Antibody substitutions against a bacterial XRE family transcriptional regulator

The starting design is an antibody Fv whose heavy chain (HC) and light chain (LC) sit across a mostly helical surface of a bacterial XRE family transcriptional regulator.

Target sequence: MSKPNPIPIRLKEARKRANMTQKELGIRIGMDQSSASSRMNHYEKDRHTPDVQTLQRMADELGVPLNYFFCENTESAELACLISRLSTEEKQKLIEQLNK

Starting design: VH: EVQLVQSGAEVKKPGESLKISCKGSGYGFTPIGMGWVRQMPGKGLEWMGIIYPASSIIRYSPSFQGQVTISADKSITTAYLQWSSLKASDTAMYYCARLEFGLLPIEFHWGQGTLVTVSS VL: DIVMTQTPLSSPVTLGQPASISCRSSQSLLDEDGDQKLYWLQQRPGQPPRLLIYEASNRFSGVPDRFSGSGAGTDFTLKISRVEAEDVGVYYCMQMLGYHWTFGGGTKVEIK

Predicted starting complex, target first:
Amino acid sequence: MSKPNPIPIRLKEARKRANMTQKELGIRIGMDQSSASSRMNHYEKDRHTPDVQTLQRMADELGVPLNYFFCENTESAELACLISRLSTEEKQKLIEQLNK
Amino acid sequence: EVQLVQSGAEVKKPGESLKISCKGSGYGFTPIGMGWVRQMPGKGLEWMGIIYPASSIIRYSPSFQGQVTISADKSITTAYLQWSSLKASDTAMYYCARLEFGLLPIEFHWGQGTLVTVSS
Amino acid sequence: DIVMTQTPLSSPVTLGQPASISCRSSQSLLDEDGDQKLYWLQQRPGQPPRLLIYEASNRFSGVPDRFSGSGAGTDFTLKISRVEAEDVGVYYCMQMLGYHWTFGGGTKVEIK
């Protein structure tokens, strides 16, 4: 059996962190006010998987990097967020440190 | 660590315009939303509104709708609060605040405040 | 608009004794995720507010364990088990259900 889809868990996690309802996030990424809540709920219930462009818009509003949504566990998700905040130089130093 | 740094105190006359700022800085700062709060002398806290820089959506408290303008610089984590014509009743301390519930730890940041005094 | 009602307005307390502050909201603060969107702030004299308790009962990092929050729905309480001199200030409850904030009127805690 393949591993569970991480997107619903990561989406709910980041949305709660940003203090947003499903409806509010949907509106902010351009969904119609009348359908935003139900469409977002379908993503969090794994009834539909958002496309990459939709995930990017959600990432921007939630303050997380796109790859956050694909992290299989909380530790990887936290690392993705922390690494995304580093400068190019800081990332290069980290890569060098880890490759020793 | 994240810091919210506000512009300095202002002394103004009624009818003058004013724009005050709140700049987020520090390692790992990500501006999800920036709120503004008024505290009149000797009074409690009043929410004025919030801006979400990514979408450019602005939401005002009904009491402040049309009374002030909230804006932000999308390329820099700076939010602004602006009056076109100050009144003596605008004399107050103004705070910016950002709430971010990270994965861990939880973060809730307030600026140091900007005292605005409007008197003739 | 969610109205937040705080009592008492003033709480003079003998050093080392408990203090209790009540906050009531005009509607339930339980959100769609099952979290109570009620927060307690402390404002010491001459300082900006700071977070003490988030989501009704969770102490924020660095907040002493003498502070505790409880309640659900529309009724919430902040308790200070043993008031210290540094606890002087005004305490606010705050709701964040949805995208706007509402504050209680504040409770001044002072040493008598």
């Amino acid at each position: 059996m393949s591993k569970p889809n991480p997107i619903p868990i990561r989406l709910k996690e980041a949305r709660k962190r940003a203090n947003m309802t499903q409806k509010e996030l949907g509106i902010r990424i351009g969904m119609d006010q009348s359908s935003a809540s139900s469409r977002m709920n379908h993503y969090e219930k794994d009834r539909h998987t958002p496309d990459v462009q939709t995930l990017q818009r959600m990432a921007d509003e939630l303050g997380v990097p796109l790859n956050y949504f694909f992290c299989e566990n909380t530790e990887s998700a936290e690392l993705a967020c922390l690494i995304s905040r580093l400068s190019t130089e800081e990332k290069q130093k980290l890569i060098e440190q880890l490759n020793k | 660590e994240v810091q919210l740094v506000q512009s300095g105190a202002e002394v103004k006359k009624p009818g003058e315009s004013l724009k005050i700022s709140c700049k987020g800085s520090g390692y790992g700062f990500t501006p999800i939303g920036m709120g503004w709060v008024r505290q009149m002398p000797g009074k409690g806290l009043e929410w004025m509104g919030i801006i979400y820089p990514a979408s450019s959506i602005i939401r005002y408290s009904p009491s402040f709708q049309g009374q002030v303008t909230i804006s932000a610089d999308k390329s820099i984590t700076t939010a602004y609060l602006q009056w076109s014509s100050l009144k003596a009743s605008d004399t107050a301390m103004y705070y910016c605040a950002r709430l971010e519930f990270g994965l861990l730890p939880i973060e809730f940041h307030w600026g140091q405040g900007t005292l605005v005094t409007v008197s003739s | 608009d969610i109205v937040m009602t705080q009592t008492p307005l003033s709480s003079p307390v003998t050093l080392g004794q408990p203090a209790s502050i009540s906050c009531r909201s005009s509607q339930s603060l339980l959100d769609e995720d099952g979290d109570q969107k009620l927060y307690w702030l402390q404002q010491r004299p001459g300082q900006p507010p700071r977070l003490l308790i988030y989501e009704a009962s969770n102490r924020f990092s660095g907040v002493p364990d003498r502070f505790s929050g409880s309640g659900a729905g529309t009724d919430f309480t902040l308790k200070i088990s043993r008031v210290e001199a540094e606890d002087v200030g005004v305490y606010y409850c705050m709701q964040m259900l949805g995208y706007h904030w509402t504050f209680g009127g504040g409770t001044k805690v002072e040493i008598k």

Residues are numbered sequentially along each chain, not by an antibody scheme, and those without an HC or LC label belong to the target. All structures, and all verdicts on whether binding rises, falls or holds, come from computation rather than experiment.

In CDR-L1, the acidic LC Glu32, LC Asp33 and LC Asp35 face target Arg15 and Lys16, while LC Lys37 joins LC Met96 of CDR-L3 in hydrogen bonding to Asn19. CDR-H2 covers Glu24, Arg28, Asp60 and Glu61. HC Ile32 in CDR-H1 rests on Ala18 and Leu62, and CDR-H3 reaches Arg17, Glu78 and Arg85. Each round modifies the baseline, meaning the best design so far, and is judged against it.

Round 1. HC Ala54 lies against target Asp60 and Glu61. LC Glu32 forms a salt bridge with Arg15, touches Thr21 and Gln22, and hydrogen bonds to the Gln22 backbone. LC Tyr99 grazes Glu24, and HC Phe108 has no stable contact. What follows from HC Ala54Gly, HC Phe108Met, LC Glu32Ile and LC Tyr99Thr together?

Result: The set is predicted to be severely damaging, and the antibody cannot be placed reliably. Losing the charge that pairs with Arg15 may contribute, but any of the four substitutions could share the blame.

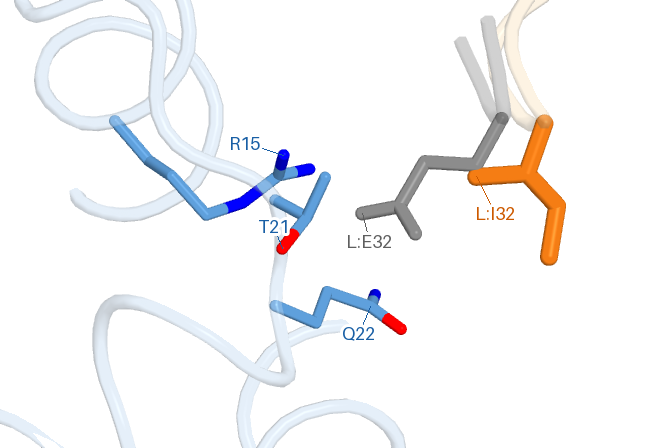
LC Glu32Ile is overlaid on the baseline pose near target Arg15, Thr21 and Gln22, with the old side chain gray, the new one orange and target residues blue. Only one of the repeated predictions is pictured each time, with dashes for its possible hydrogen bonds; a bond that most other predictions lack is treated as absent in the text.

Round 2. HC Ile106 in CDR-H3 makes no consistent contact with the target. Does HC Ile106Leu matter?

Result: It is predicted to be tolerated, with essentially no change, and is not kept. The leucine just brushes Arg17, so rearranging this hydrophobic side chain seems to add little by itself.

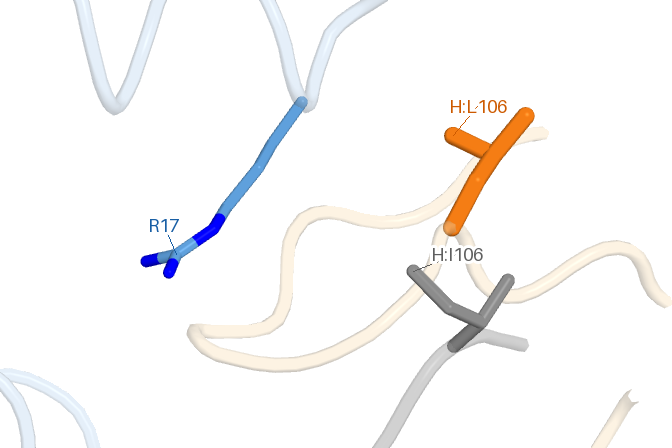
HC Ile106Leu is shown beside target Arg17.

Round 3. In CDR-H1, HC Tyr27 has no stable contact and HC Gly28 skims target Arg85. HC Ser55 hydrogen bonds to Glu61 through both backbone and side chain, and LC Glu32 pairs with Arg15. How do HC Tyr27Arg, HC Gly28Glu, HC Ser55Leu and LC Glu32Tyr fare?

Result: Together they are predicted to be highly damaging, leaving no trustworthy pose. Leucine lacks the serine hydroxyl and tyrosine lacks the glutamate charge, so polar contacts probably suffer on both chains.

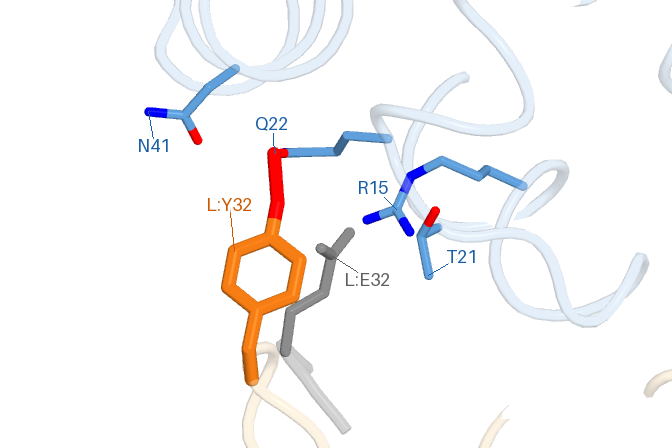
LC Glu32Tyr appears with target Arg15, Thr21, Gln22 and Asn41.

Round 4. HC Tyr52 leans on target Arg28, LC Asp33 pairs with Arg15 and touches Lys16, and LC Lys37 hydrogen bonds to Asn19. HC Leu104 has no regular partner. What happens with HC Tyr52Gln, HC Leu104Arg, LC Asp33Leu and LC Lys37Met?

Result: This combination is predicted to be severely damaging, and its placement is uncertain. The nonpolar CDR-L1 replacements cannot reproduce the salt bridge or hydrogen bond, which is one plausible cause among several.

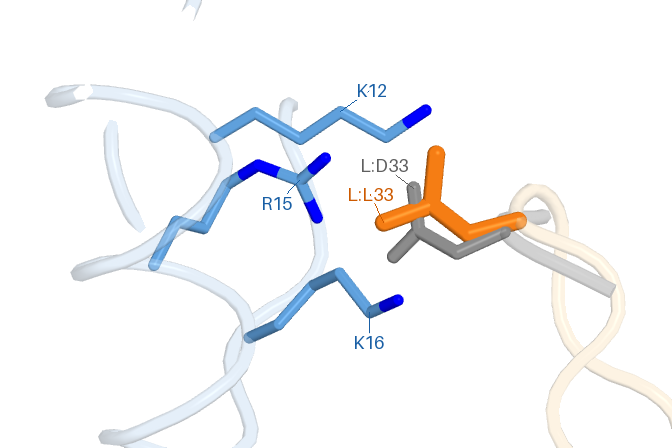
LC Asp33Leu is laid onto the baseline pose beside target Lys12, Arg15 and Lys16.

Round 5. HC Thr30 lightly touches target Gly63, HC Leu103 rests on Glu78, and LC Glu32 and LC Asp33 both pair with Arg15. What is the effect of HC Thr30Trp, HC Leu103Ile, LC Glu32His and LC Asp33Ser?

Result: The effect is predicted to be strongly damaging, with no dependable model of the complex. Removing both acidic partners of Arg15 may be responsible, although the heavy chain changes cannot be excluded.

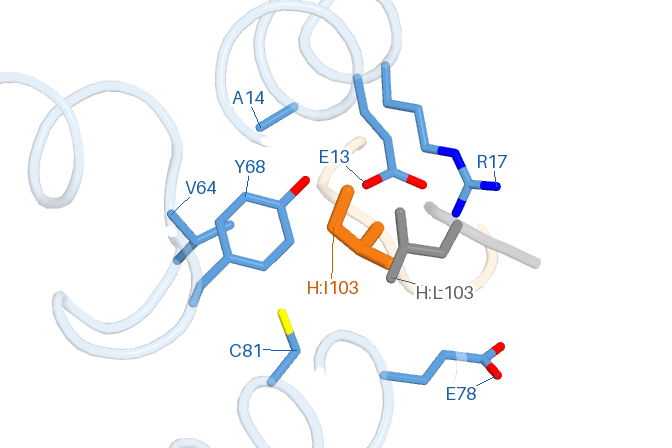
HC Leu103Ile is shown among target residues including Arg17, Tyr68, Glu78 and Cys81.

Round 6. LC Glu32 engages target Arg15, Thr21 and Gln22. What does LC Glu32Ile do alone?

Result: It is predicted to be damaging, though less so than the full set in round 1. No reliable pose emerges. Isoleucine can supply neither the salt bridge nor the side-chain hydrogen bond, suggesting that the carboxylate helps position CDR-L1.

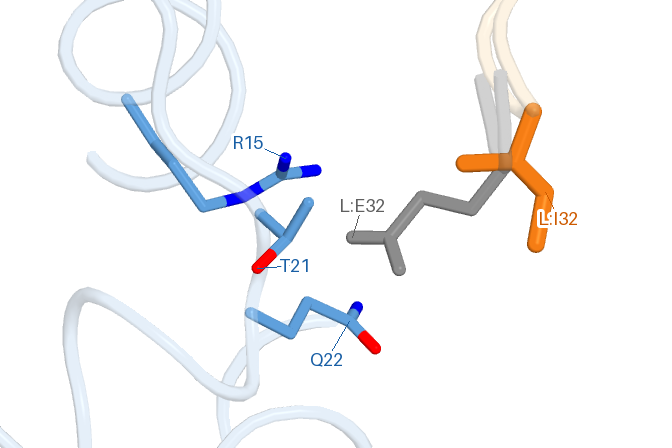
LC Glu32Ile is drawn with target Arg15, Thr21 and Gln22.

Round 7. HC Ile58 in CDR-H2, HC Pro105 and HC Ile106 in CDR-H3, and LC Phe60 in CDR-L2 all lack stable target contacts. What comes of HC Ile58Thr, HC Pro105Ala, HC Ile106Leu and LC Phe60Leu?

Result: The group is predicted to be advantageous, and all four enter the baseline. HC Leu106 makes a backbone-to-backbone hydrogen bond with Arg17 and rests on Ala18. HC Ala105 grazes Arg17, and HC Phe101 gains contact with Cys81. Since the leucine alone changes little, removing the neighboring proline may let the loop settle closer, but that substitution is not tested separately.

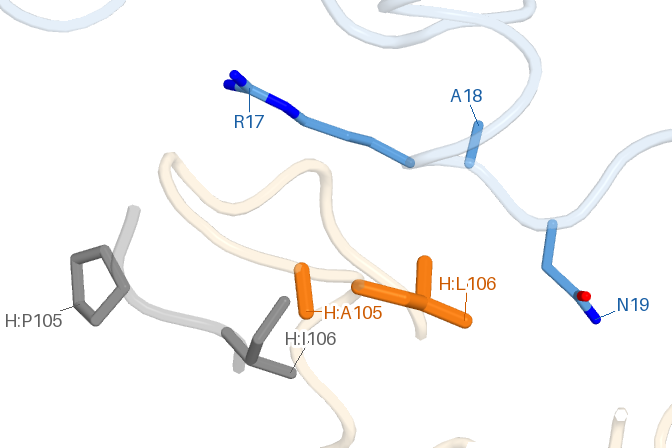
HC Ile106Leu and HC Pro105Ala are shown near target Arg17, Ala18 and Asn19, with the earlier binder laid onto the new pose.

Round 8. LC Tyr99 in CDR-L3 makes only glancing contact with target Glu24. How does LC Tyr99Ser compare?

Result: Serine is predicted to be advantageous and is carried forward. It has no lasting target contact, and LC Lys37 loses its packing against Asn19, so the contacts do not explain the gain.

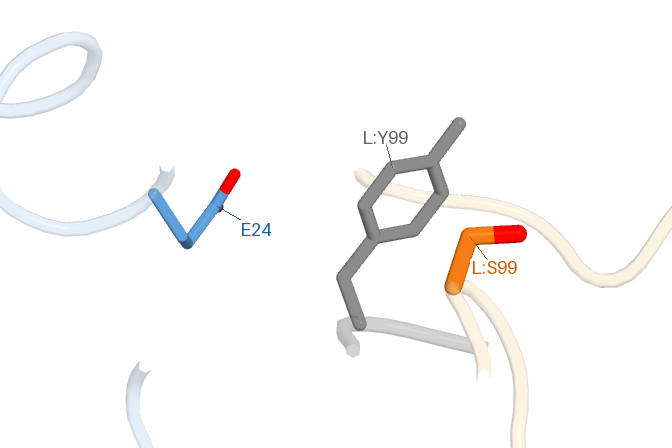
LC Tyr99Ser appears beside target Glu24.

Round 9. HC Ile32 rests on target Ala18 and Leu62, HC Ser55 bonds to Glu61, and LC Glu32 pairs with Arg15. HC Leu103 now touches Glu78 and Leu82 while its backbone bonds to Arg17. What do HC Ile32Val, HC Ser55Asp, HC Leu103Gly and LC Glu32Arg do together?

Result: They are predicted to be severely damaging, and the pose is unresolved. In the baseline arrangement, aspartate would face Glu61 and arginine would face Arg15. Charge repulsion may therefore compound the loss of hydrophobic surface at the other two positions.

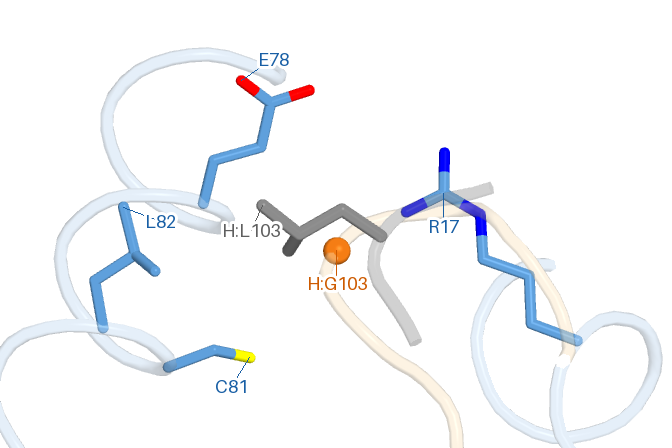
HC Leu103Gly is overlaid on the baseline pose with target Arg17, Glu78, Cys81 and Leu82.

Round 10. HC Ile57 in CDR-H2 lies along target Arg28. What happens with the more polar HC Ile57Gln?

Result: The substitution is predicted to be damaging. Glutamine still touches Arg28 but gains no hydrogen bond. Arginine has a hydrocarbon stem beneath its charged tip, and isoleucine may be the better partner for that surface.

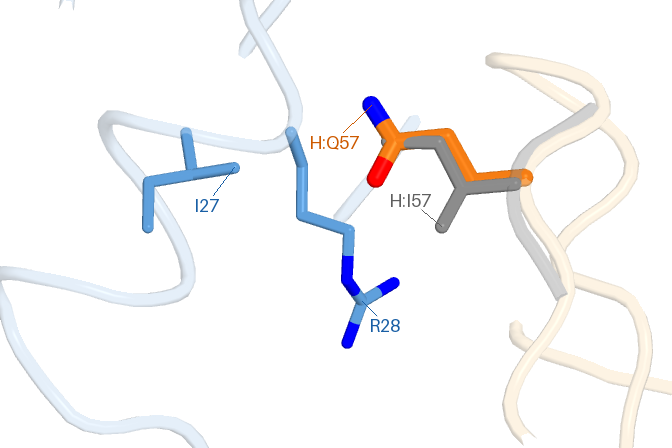
HC Ile57Gln is shown with target Ile27 and Arg28.

Round 11. HC Phe101 in CDR-H3 nestles among target Ala14, Arg17, Gly63, Val64, Tyr68 and Cys81, and its backbone bonds to Arg85. How does HC Phe101Arg fare?

Result: Arginine here is predicted to be damaging. It keeps the backbone bond and gains a salt bridge to Glu78, but packs only against Arg17 and Val64 and brings its positive charge close to that of Arg17. The new salt bridge apparently cannot repay the repulsion and the lost aromatic packing.

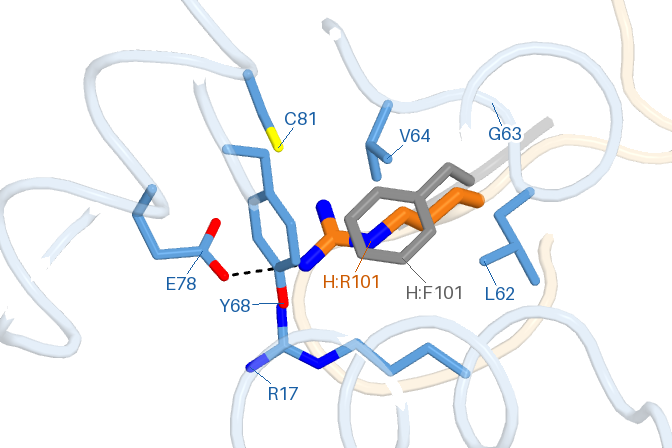
HC Phe101Arg is drawn among target Arg17, Leu62, Gly63, Val64, Tyr68, Glu78 and Cys81.

Round 12. HC Ile32 covers the nonpolar target residues Ala18 and Leu62. What follows from enlarging it with HC Ile32Phe?

Result: The change is predicted to be severely damaging. The ring finds no stable contact, HC Ala54 leaves Glu61, and HC Phe101 loses Gly63 and Tyr68. HC Glu100 gains a salt bridge to Arg85, but HC Arg59 approaches the like-charged Arg28. Phenylalanine probably fits this site poorly and disturbs the neighboring loops.

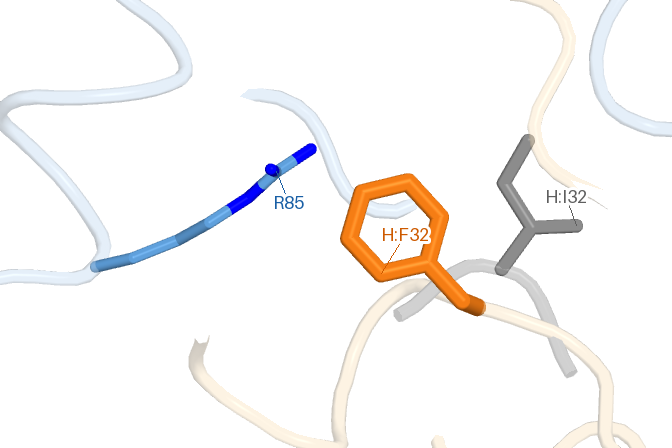
HC Ile32Phe appears with target Arg85, the earlier binder being laid onto the new pose.

Round 13. HC Ile32 touches target Ala18 and Leu62, HC Ser55 bonds to Glu61, and HC Leu106 engages Arg17 and Ala18. LC Leu97 has no consistent partner. What is the outcome of HC Ile32Val, HC Ser55Asp, HC Leu106Ala and LC Leu97Val?

Result: The set is predicted to be highly damaging, and the antibody shifts. HC Val32 only brushes Arg17, HC Asp55 pairs with Arg28 but sits near the like-charged Glu61, and neither HC Ala106 nor LC Val97 holds a contact. HC Pro31 takes over Ala18 and Leu62, while HC Ala54 leaves Asp60 and Glu61 and HC Phe29 leaves Arg85. Smaller side chains and the added charge may jointly drive the displacement.

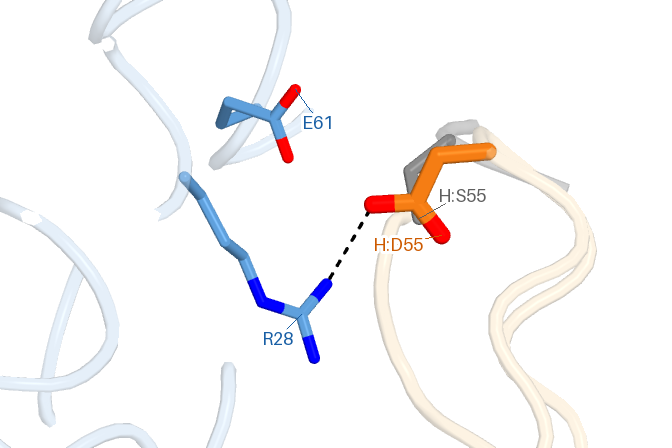
HC Ser55Asp is shown near target Arg28 and Glu61, with the earlier binder superimposed on the new pose.

Round 14. LC Met96 lies against target Asn19 and hydrogen bonds to it through the backbone. What does LC Met96Phe do?

Result: It is predicted to be strongly damaging. Both interactions with Asn19 survive, yet HC Phe101 loses Gly63 and Tyr68 and HC Leu103 loses Leu82. A rigid ring in place of flexible methionine may push CDR-H3 out of position.

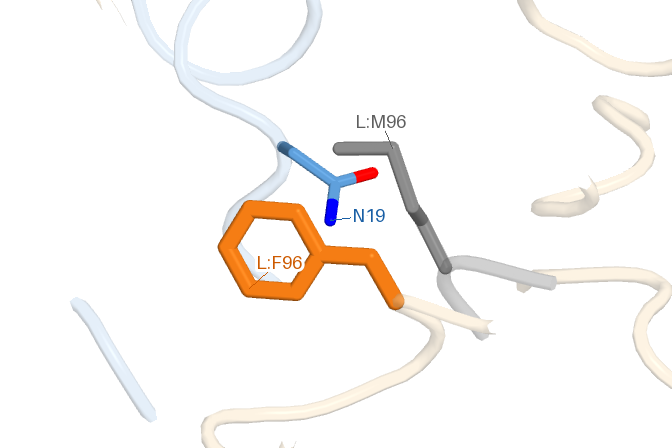
LC Met96Phe is drawn beside target Asn19.

Round 15. In this baseline, LC Glu32 pairs with target Arg15, touches Thr21 and bonds to the Gln22 backbone. How does LC Glu32Phe compare?

Result: Phenylalanine is predicted to be damaging and makes no persistent contact. Like isoleucine, tyrosine, histidine and arginine before it, it lacks the negative charge that appears to suit this position.

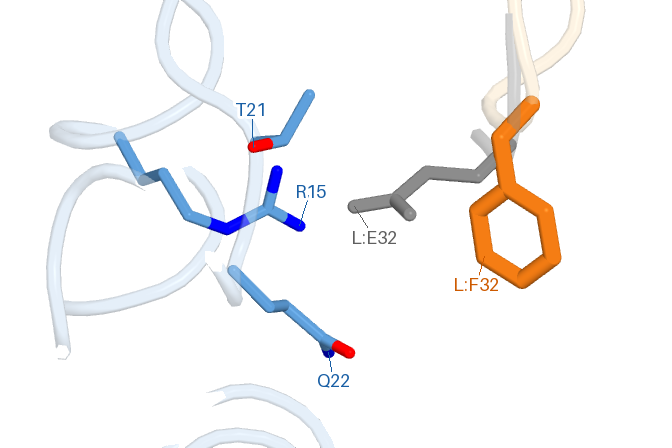
LC Glu32Phe appears with target Arg15, Thr21 and Gln22.

Round 16. HC Pro53 has no stable target contact, but lies in CDR-H2 between the contacting residues HC Tyr52 and HC Ala54. What comes of HC Pro53Phe?

Result: This substitution is predicted to be advantageous and joins the baseline. The phenylalanine does not engage the target either, so contacts offer no explanation. An effect on loop shape is possible.

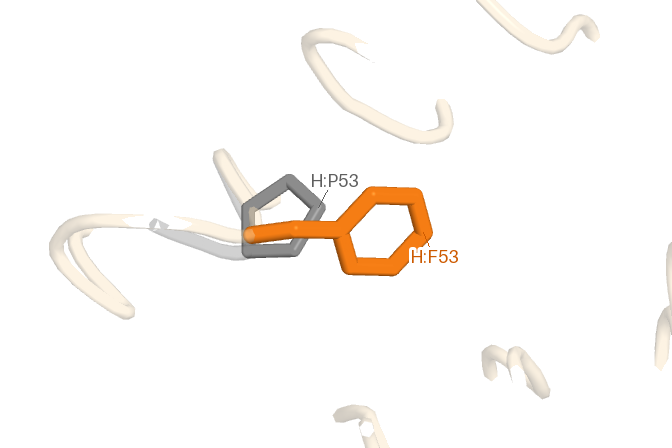
HC Pro53Phe is shown with no target residue near enough to draw.

Round 17. HC Tyr27 now skims target Arg85, HC Arg59 forms a salt bridge with Glu24, and LC Lys37 bonds to Asn19. HC Leu103 touches Glu78 and Leu82, with a backbone bond to Arg17. What happens with HC Tyr27Ser, HC Arg59Leu, HC Leu103Phe and LC Lys37Gly?

Result: The combination is predicted to be severely damaging. HC Ser27 touches Arg85 and bonds to its backbone, and HC Tyr52 gains a hydrogen bond to Arg28. However, HC Leu59 and LC Gly37 have no partners, HC Phe103 keeps Arg17 and Glu78 but misses Leu82, and HC Phe101 loses Gly63. These losses presumably outweigh the gains.

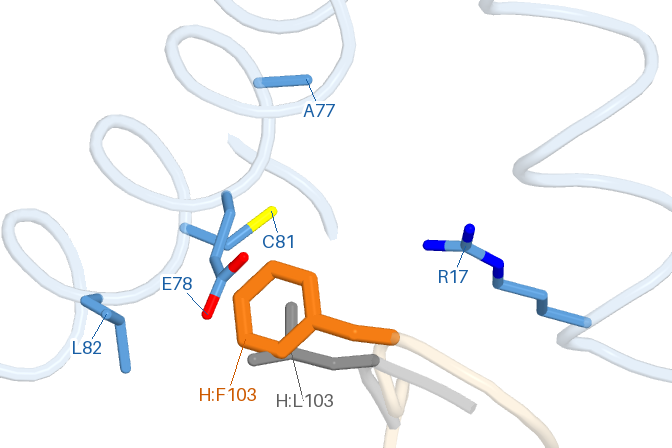
HC Leu103Phe is drawn with target Arg17, Ala77, Glu78, Cys81 and Leu82.

The best design is the baseline from round 16, which has a confidently modelled interface and is predicted to be far better than the start. It carries HC Pro53Phe, HC Ile58Thr, HC Pro105Ala, HC Ile106Leu, LC Phe60Leu and LC Tyr99Ser, all at positions that begin with little or no target contact.

Final design: VH: EVQLVQSGAEVKKPGESLKISCKGSGYGFTPIGMGWVRQMPGKGLEWMGIIYFASSITRYSPSFQGQVTISADKSITTAYLQWSSLKASDTAMYYCARLEFGLLALEFHWGQGTLVTVSS VL: DIVMTQTPLSSPVTLGQPASISCRSSQSLLDEDGDQKLYWLQQRPGQPPRLLIYEASNRLSGVPDRFSGSGAGTDFTLKISRVEAEDVGVYYCMQMLGSHWTFGGGTKVEIK

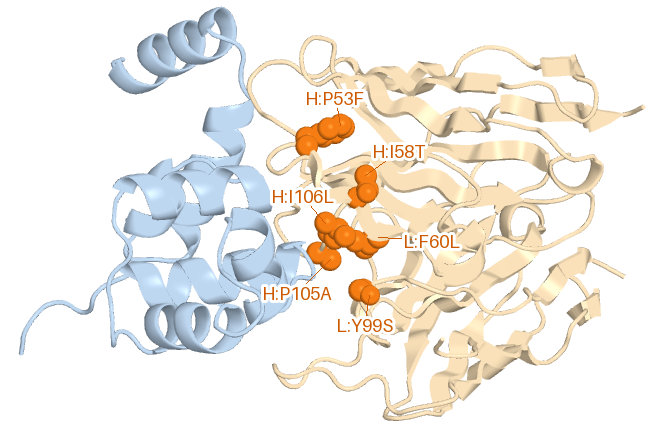
The final complex shows the target in pale blue and the binder in pale orange, with side chains that differ from the start as orange spheres.

Against this target, the predictions favor a closely fitted hydrophobic center. It consists of aromatic HC Phe101 among Ala14, Arg17, Val64, Tyr68 and Cys81, aliphatic HC Ile32 on Ala18 and Leu62, and HC Leu103 and HC Leu106 with their backbones bonded to Arg17. In CDR-H2, they favor nonpolar HC Ile57 beside HC Tyr52 on Arg28. Small HC Ala54 and hydroxyl-bearing HC Ser55 at Glu61, and basic HC Arg59 at Glu24, also appear useful, though they are changed only in groups.

On the light chain, the predictions favor acidic LC Asp33 and LC Asp35 facing Arg15 and Lys16, with LC Lys37 and flexible LC Met96 at Asn19. LC Glu32 is preferred over every replacement tried, although it is not among the final model's steady contacts. The predictions disfavor bulky rings at HC position 32 and LC position 96, arginine at HC position 101, and loss of negative charge from CDR-L1, and they suggest avoiding like charges across the interface. They favor preserving the established contacts while varying the loop residues around them.